# Substitutions in a nanobody against a ClbS/DfsB family protein

The surface this nanobody covers is a stretch of helices and neighboring loops, where tryptophans and other aromatic residues lie among arginines, glutamines and a few acidic side chains. It belongs to a ClbS/DfsB family four-helix bundle protein from Bacilli. Every structure and outcome here is a computational prediction, with no assay behind it.

Target sequence: MMRPQTRQDLLYAVRTEYDRFEALLAELPYEGKRTVLSTEGHGTNMRDVLARLAAWQKCYLDWTKANFADEQQGFFPKPFNWQTVPRFNRAVWEANQKTSFAAAKRAFETQHVMIVQQVEDMIKEQLFVPEFYPWTGKRPLADYTFQATVARYQWANRQLAKYEKATKQLQESR

Starting nanobody: QVQLVESGGGLVQVGGSLRLSCVVSGSIFDFYSMGWYRQAPGKRREMVADIPMFGPIKYAGSVKGRFTISRDNAKKTSYLQMNNVKPEDTGVYYCRLIDFEEYWGQGTQVTVSS

The two are predicted to dock like this:
């Protein structure tokens, strides 16, 4: 997918990948939503996928809120950074083992709406001009928005395909 | 499936130069971190150089000024230019990529001889 160059293209990409994920998730049978697949050295189900999506959205929202209020914070909560993404994802998994599927889904959906509203309220310069905000470094804010939404939703759509395949194999072995 | 293949390792004399390459195959987004790590015999794997997804390029103190990391996004390739190599640079060099999941190459041996 080409990187969006306008607010409209960014919003289209965010909404398109979200709608695709929601449609695929709604089509996944109950057994598939409960399936546990071994990934990254632990069991992962669809609740864990949703919790990771919600955590990345929350990083983005907290980071932008703090920095818009002139409170310097990094994108990730301490002690994580862009070099320790796998450790961050593991910590999210560990923190959400008692989170329900419904709660994780609700967090994901609520935070998606919040990000869409944030983008709708911004102008081109705020999103696409590199170094417009010092806290985004040499990349524009929209690159972070893309990474926390479009790229993560695309990853999640690939995970859903694995769960769909696993569900079919279980049904065929009956 | 994403795979990383390192090349360019081998024997190099102290003070010499060597260029390592890492080619990414498979479907990947253009937002990703790429880095080089190394492991000497009996030591832990350590960061050598990293182009993070966001933020400045980073180098281990022991290689700063001698090694240069770069990437060619069109070729999905990362390079590590190793100049003025020292015996301490001997080890297996691994390519690392993060695009939301972590991927490692199989490693390429660099041996610095006097």
């Amino acid at each position: 997918m080409m990187r969006p160059q306008t607010r409209q293209d960014l919003l289209y990409a965010v909404r398109t990948e979200y709608d695709r994920f929601e449609a695929l998730l709604a089509e996944l049978p109950y057994e598939g939503k409960r399936t546990v697949l071994s990934t990254e050295g632990h069991g992962t189900n669809m609740r864990d996928v949703l919790a990771r999506l919600a955590a990345w959205q929350k990083c983005y929202l907290d980071w932008t809120k703090a920095n818009f209020a002139d409170e310097q914070q990094g994108f990730f909560p301490k002690p994580f950074n862009w070099q320790t993404v796998p450790r961050f994802n593991r910590a999210v998994w560990e923190a959400n083992q008692k989170t329900s599927f419904a709660a994780a889904k609700r967090a994901f959906e609520t935070q998606h709406v919040m990000i869409v509203q944030q983008v709708e309220d911004m102008i081109k310069e705020q999103l696409f001009v590199p170094e417009f905000y010092p806290w985004t470094g040499k990349r524009p804010l929209a690159d972070y928005t893309f990474q926390a939404t479009v790229a993560r939703y695309q990853w999640a759509n690939r995970q859903l395909a694995k769960y769909e395949k696993a569900t079919k194999q279980l049904q065929e072995s009956r | 499936q994403v795979q990383l293949v390192e090349s360019g390792g081998g024997l190099v004399q102290v003070g010499g130069s060597l260029r390592l390459s890492c080619v990414v195959s498979g479907s990947i987004f253009d937002f990703y971190s790429m880095g080089w790590y190394r492991q000497a015999p009996g030591k832990r794997r350590e960061m050598v150089a990293d182009i993070p997804m966001f933020g400045p390029i980073k180098y281990a103190g022991s290689v700063k000024g001698r090694f240069t990391i770069s990437r060619d996004n069109a070729k999905k390739t990362s390079y590590l230019q190793m100049n003025n190599v020292k015996p301490e640079d001997t080890g297996v060099y691994y390519c690392r990529l993060i695009d939301f999941e972590e991927y490692w190459g199989q490693g390429t041996q660099v041996t610095v001889s006097s």

Residues are numbered sequentially along each chain, with no antibody numbering scheme. Each round makes substitutions in the binder and compares the result with the parent sequence, the best design up to that point.

## Round 1: K to E at position 58

K to E at position 58, in CDR2, is predicted to be tolerated, with no real change. Both side chains hydrogen bond to the target's Q83 and rest against it. A glutamine amide can donate or accept hydrogen bonds, which may explain why either charge serves. The parent sequence keeps its lysine.

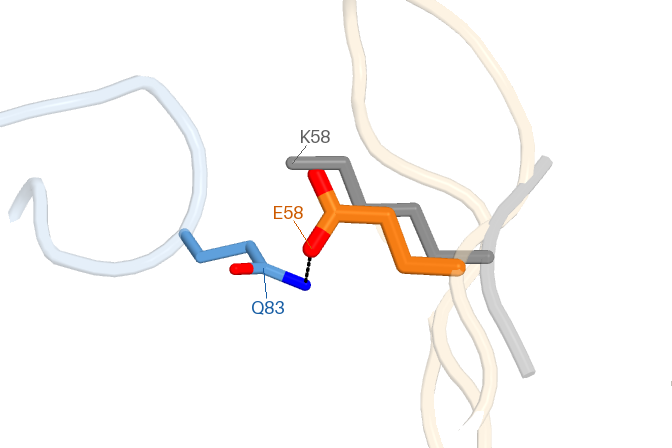
K to E at position 58 beside target Q83, with the old side chain gray, the new one orange and target residues blue. Dashes in these pictures mark polar contacts in a single prediction; a bond that most other predictions lack is treated as absent in the text.

## Round 2: F to L at position 54, K to D at 58, E to G at 101

Together, F to L at position 54, K to D at 58 and E to G at 101 are computed to be highly unfavorable. In the parent, CDR2's F54 nestles among target W82, R139, D143, Y144 and Q147, while CDR3's E101 hydrogen bonds to target W155. The variant has no reliable docking position, and no single substitution can be blamed. All three are dropped.

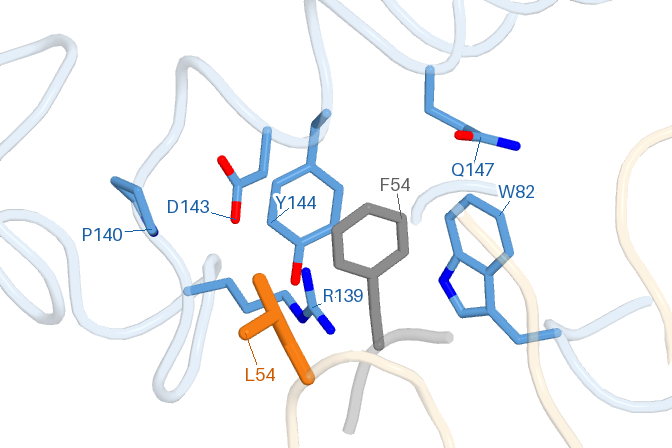
F to L at position 54, overlaid on the earlier pose, with target W82, R139 and Y144.

## Round 3: F to Y at position 100

F to Y at position 100, in CDR3, is predicted to be advantageous. The phenylalanine lay against target R52, W56, R152 and W155. Tyrosine keeps the W155 contact and hydrogen bonds to R152. Several other contacts disappear, so a polar partner for this arginine may matter more than broad packing. This variant becomes the parent sequence.

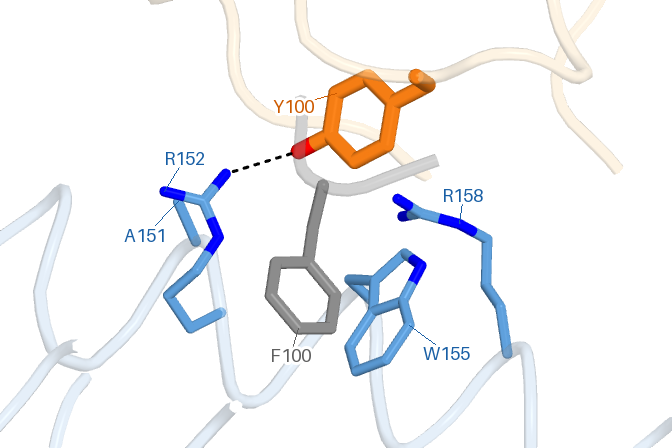
F to Y at position 100 near target R152 and W155, with the old binder overlaid on the new pose.

## Round 4: M to Y at position 53

The prediction for M to Y at position 53 is that it is tolerated, leaving the design about level. Both CDR2 residues make a backbone hydrogen bond to target R139. Tyrosine trades methionine's contact with Q147 for packing against R139 and D143, plus a hydrogen bond to D143. The binder shifts, however, and its Y100 loses the bond to target R152, perhaps canceling the gain. Methionine stays.

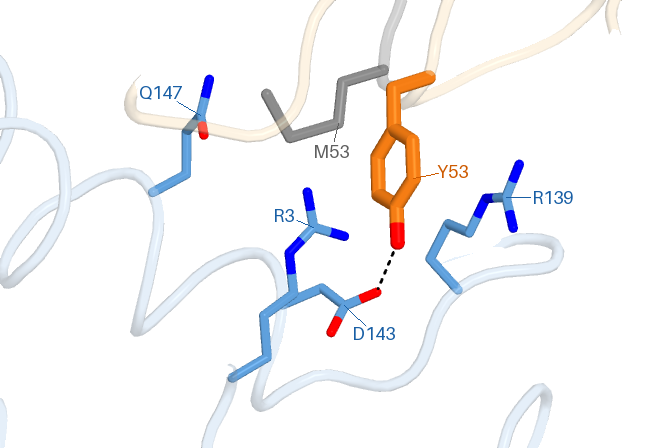
M to Y at position 53, with target R139, D143 and Q147.

## Round 5: I to L at position 28, F to L at 54, I to F at 98

The combination of I to L at position 28, F to L at 54 and I to F at 98 is computed to be unfavorable. Position 28, in CDR1, only grazes the target either way. Binder L54 keeps the phenylalanine's neighbors, and F98 in CDR3 packs more fully against target P86 and reaches Q83. As the pose moves, binder F29 loses target F146 and binder F31 loses target D143. The cause cannot be isolated, and the parent sequence stands.

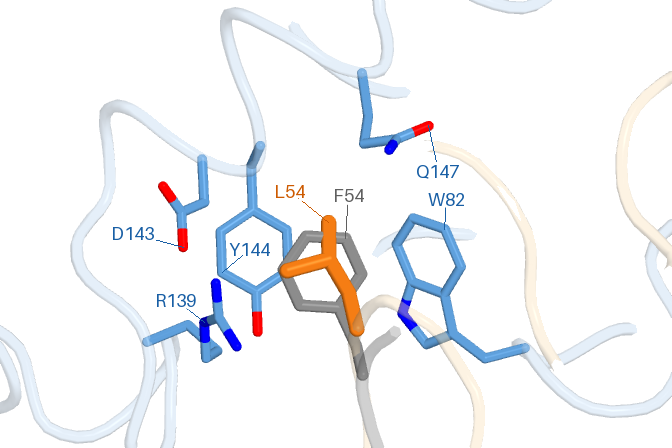
F to L at position 54 among target W82, R139, D143, Y144 and Q147.

## Round 6: F to Y at position 29, Y to F at 100, E to D at 101

F to Y at position 29, Y to F at 100 and E to D at 101 are jointly predicted to be damaging. In a shifted pose, CDR1's Y29 hydrogen bonds to target Q154 but gives up M2, F146 and V150. Binder D101 gains a salt bridge with target R52, though it sits near the like-charged E40. Position 100 loses its hydrogen bond to target R152, and since this reverses round 3, it plausibly contributes. None is kept.

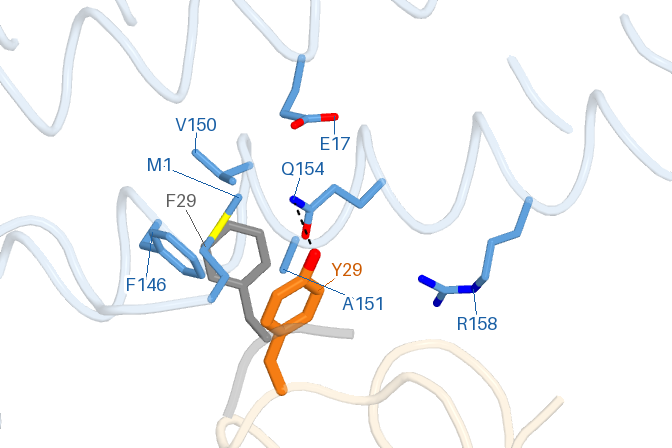
F to Y at position 29, with target M1, F146, V150 and Q154.

## Round 7: F to V at position 31, P to I at 52, M to Y at 53

As a group, F to V at position 31, P to I at 52 and M to Y at 53 are computed to be favorable. The smaller V31 in CDR1 keeps target F146 and Q147, adds R3 and releases R139 and D143. Binder Y53 now packs against those two and hydrogen bonds to R3 and D143. Binder I52 adds target W82 to proline's contact with Q83.

Tyrosine alone made no difference in round 4, so valine may be making room for it, although isoleucine could also be responsible. All three enter the parent sequence.

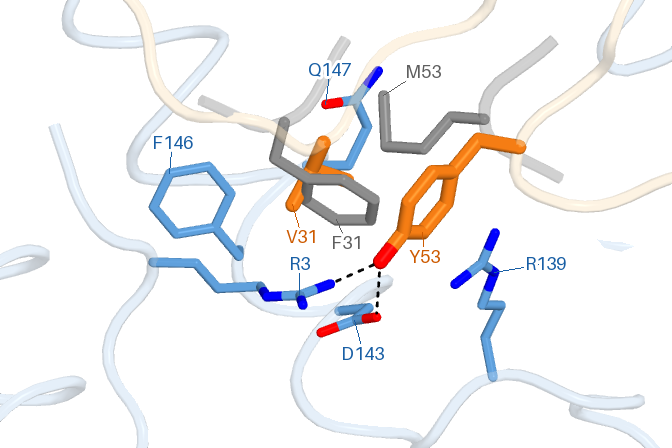
F to V at position 31 and M to Y at position 53, with target R3, R139, D143, F146 and Q147.

## Round 8: E to F at position 101

E to F at position 101 is predicted to be severely damaging. Despite lying near the target's acidic E40, the glutamate formed a salt bridge with R52 and a hydrogen bond to N89. Phenylalanine can make neither and touches only E40. The pose also shifts, stripping contacts from binder F29. The lost polar bonds seem to outweigh any relief from repulsion, and glutamate stays.

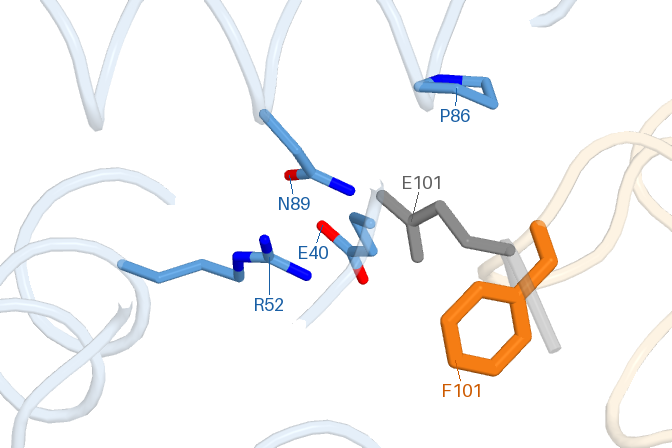
E to F at position 101, with target E40, R52, P86 and N89.

## Round 9: F to Y at position 54

F to Y at position 54 is computed to be strongly unfavorable. The binder no longer settles into a dependable pose. The site around target W82 and Y144 may have no room or partner for an added hydroxyl, so the parent sequence is unchanged.

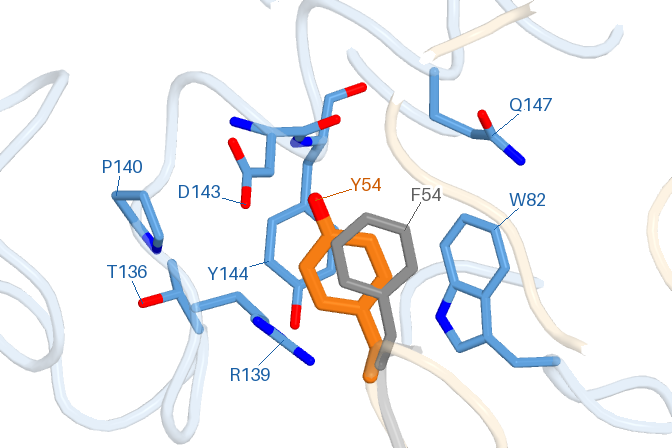
F to Y at position 54, overlaid on the earlier pose, with target W82, R139, D143 and Y144.

## Round 10: F to I at position 54

With F to I at position 54, the substitution is predicted to be very damaging. No trustworthy pose emerges. Isoleucine is hydrophobic, but its branched shape probably cannot replace a flat ring against target W82 and Y144. It is discarded.

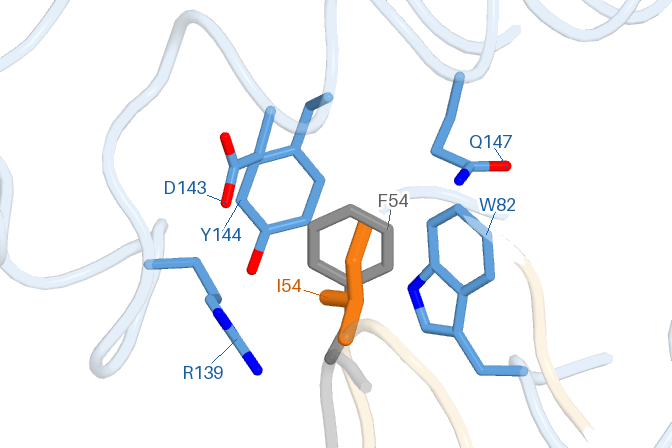
F to I at position 54, with target W82, R139 and Y144.

## Round 11: Y to W at position 100

Y to W at position 100 is computed to be sharply unfavorable. Tryptophan leans on target R152 and W155 but lacks tyrosine's hydrogen bond to R152, and binder F29 and V31 lose some packing. Extra ring area appears to be a poor exchange for that bond. Tyrosine remains.

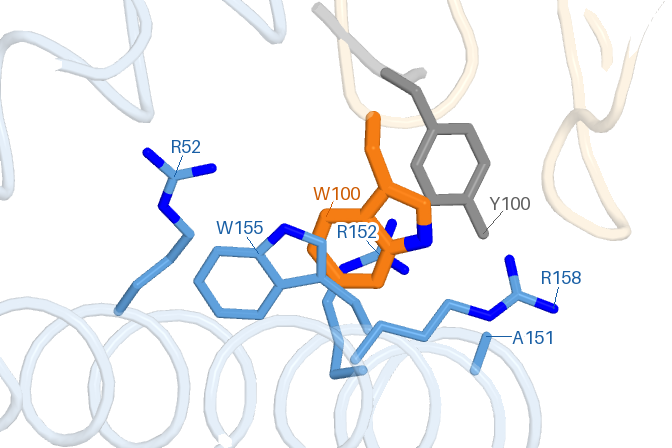
Y to W at position 100, with target R152 and W155.

## Round 12: F to T at position 54

For F to T at position 54, the outcome is predicted to be heavily damaging. The binder's placement becomes uncertain. Small, polar threonine would presumably leave much of the space between target W82 and Y144 empty. The parent sequence keeps phenylalanine.

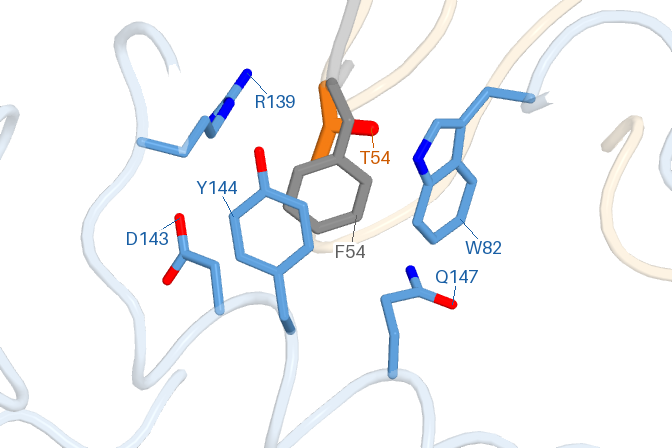
F to T at position 54, with target W82, D143 and Y144.

## Round 13: Y to A at position 53

Y to A at position 53 is computed to be deeply unfavorable. Alanine cannot supply tyrosine's side-chain hydrogen bonds to target R3 and D143, and no convincing pose is found. Methionine served in earlier designs, so lost bulk may matter as well. Alanine is not adopted.

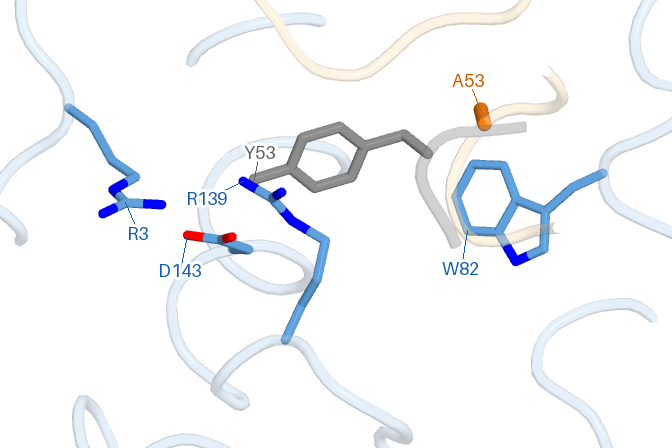
Y to A at position 53, with target R3, R139 and D143.

## Round 14: Y to E at position 103

Y to E at position 103, in CDR3, is predicted to be damaging. The tyrosine hydrogen bonded to target R158, whereas glutamate finds no stable partner. Binder Y100 also loses target R152 and W155, suggesting that Y103 helps position the loop. The parent sequence is retained.

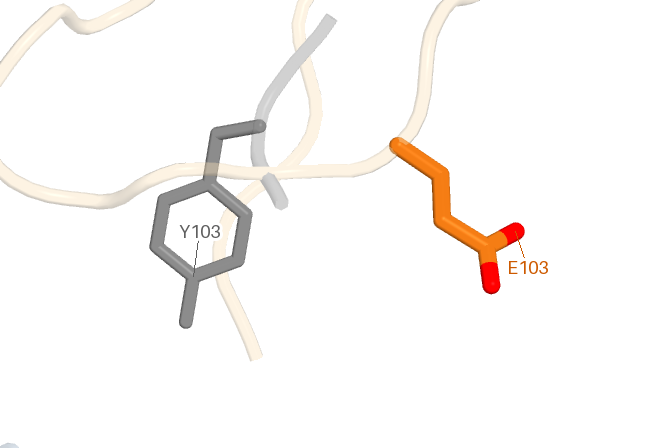
Y to E at position 103, with the old binder overlaid on the new pose and no target residue near enough to draw.

## Round 15: Y to H at position 53

Y to H at position 53 is computed to be highly unfavorable. Histidine preserves the contacts with target R139 and D143 but misses R3, while binder E101 loses its bonds to target R52 and N89. Shorter reach may contribute, but the contacts do not fully explain so large a drop. Tyrosine stays.

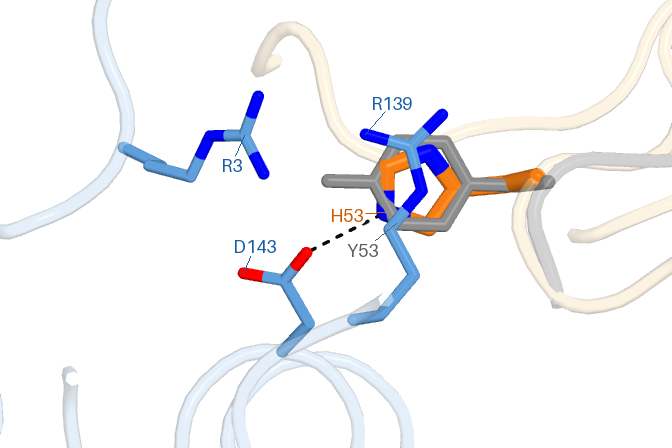
Y to H at position 53, with target R3, R139 and D143.

## Round 16: Y to D at position 100

Y to D at position 100 is predicted to be strongly advantageous. Aspartate gives up the packing on target W155 and replaces the hydrogen bond to R152 with a salt bridge. The pose shifts: binder D30 hydrogen bonds to target Q147, and binder F29 moves from target M1, M2 and F146 to R158. Charge pairing likely drives the gain, perhaps helped by this rearrangement. The substitution is carried forward.

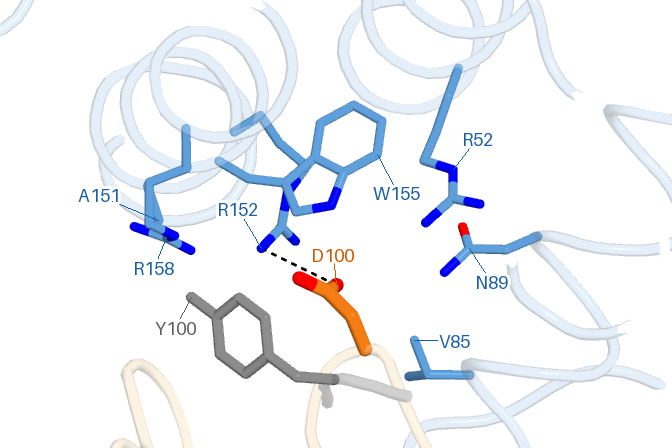
Y to D at position 100, with target R52, R152, W155 and R158.

## The resulting design

The round 16 variant is the best overall, predicted to be far better than the start and with a confidently modelled interface. It carries F to V at position 31, P to I at 52, M to Y at 53 and Y to D at 100.

Final nanobody: QVQLVESGGGLVQVGGSLRLSCVVSGSIFDVYSMGWYRQAPGKRREMVADIIYFGPIKYAGSVKGRFTISRDNAKKTSYLQMNNVKPEDTGVYYCRLIDDEEYWGQGTQVTVSS

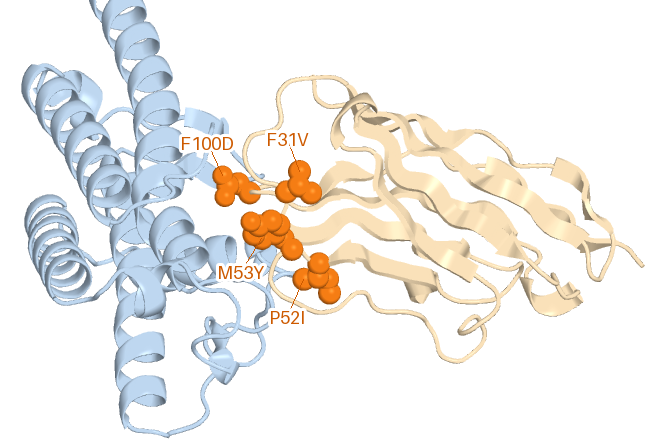
The final complex, with the target pale blue, the binder pale orange and side chains that differ from the start as orange spheres.

## What this target wants from a binder

The predictions favor a CDR2 anchored by two aromatic residues. Binder position 54 wants phenylalanine beside target W82 and Y144: tyrosine, isoleucine and threonine each cost the pose, and leucine appears only in unfavorable combinations. With V31 and I52 in place, position 53 wants tyrosine against target R139 and D143, rather than alanine or histidine.

In CDR3, the predictions favor a polar partner for target R152 at position 100. Aspartate does best, followed by tyrosine, while phenylalanine and especially tryptophan fare worse. Phenylalanine at 101 and glutamate at 103 are best avoided, though both were tested only before D100 arrived.

Around these positions, the final model has binder D30 and Y32 hydrogen bonding to target Q147, binder I98 against target V85 and P86, and binder D50, K58 and R96 bonding to target Q83. Of these, position 58 is predicted to accept either lysine or glutamate.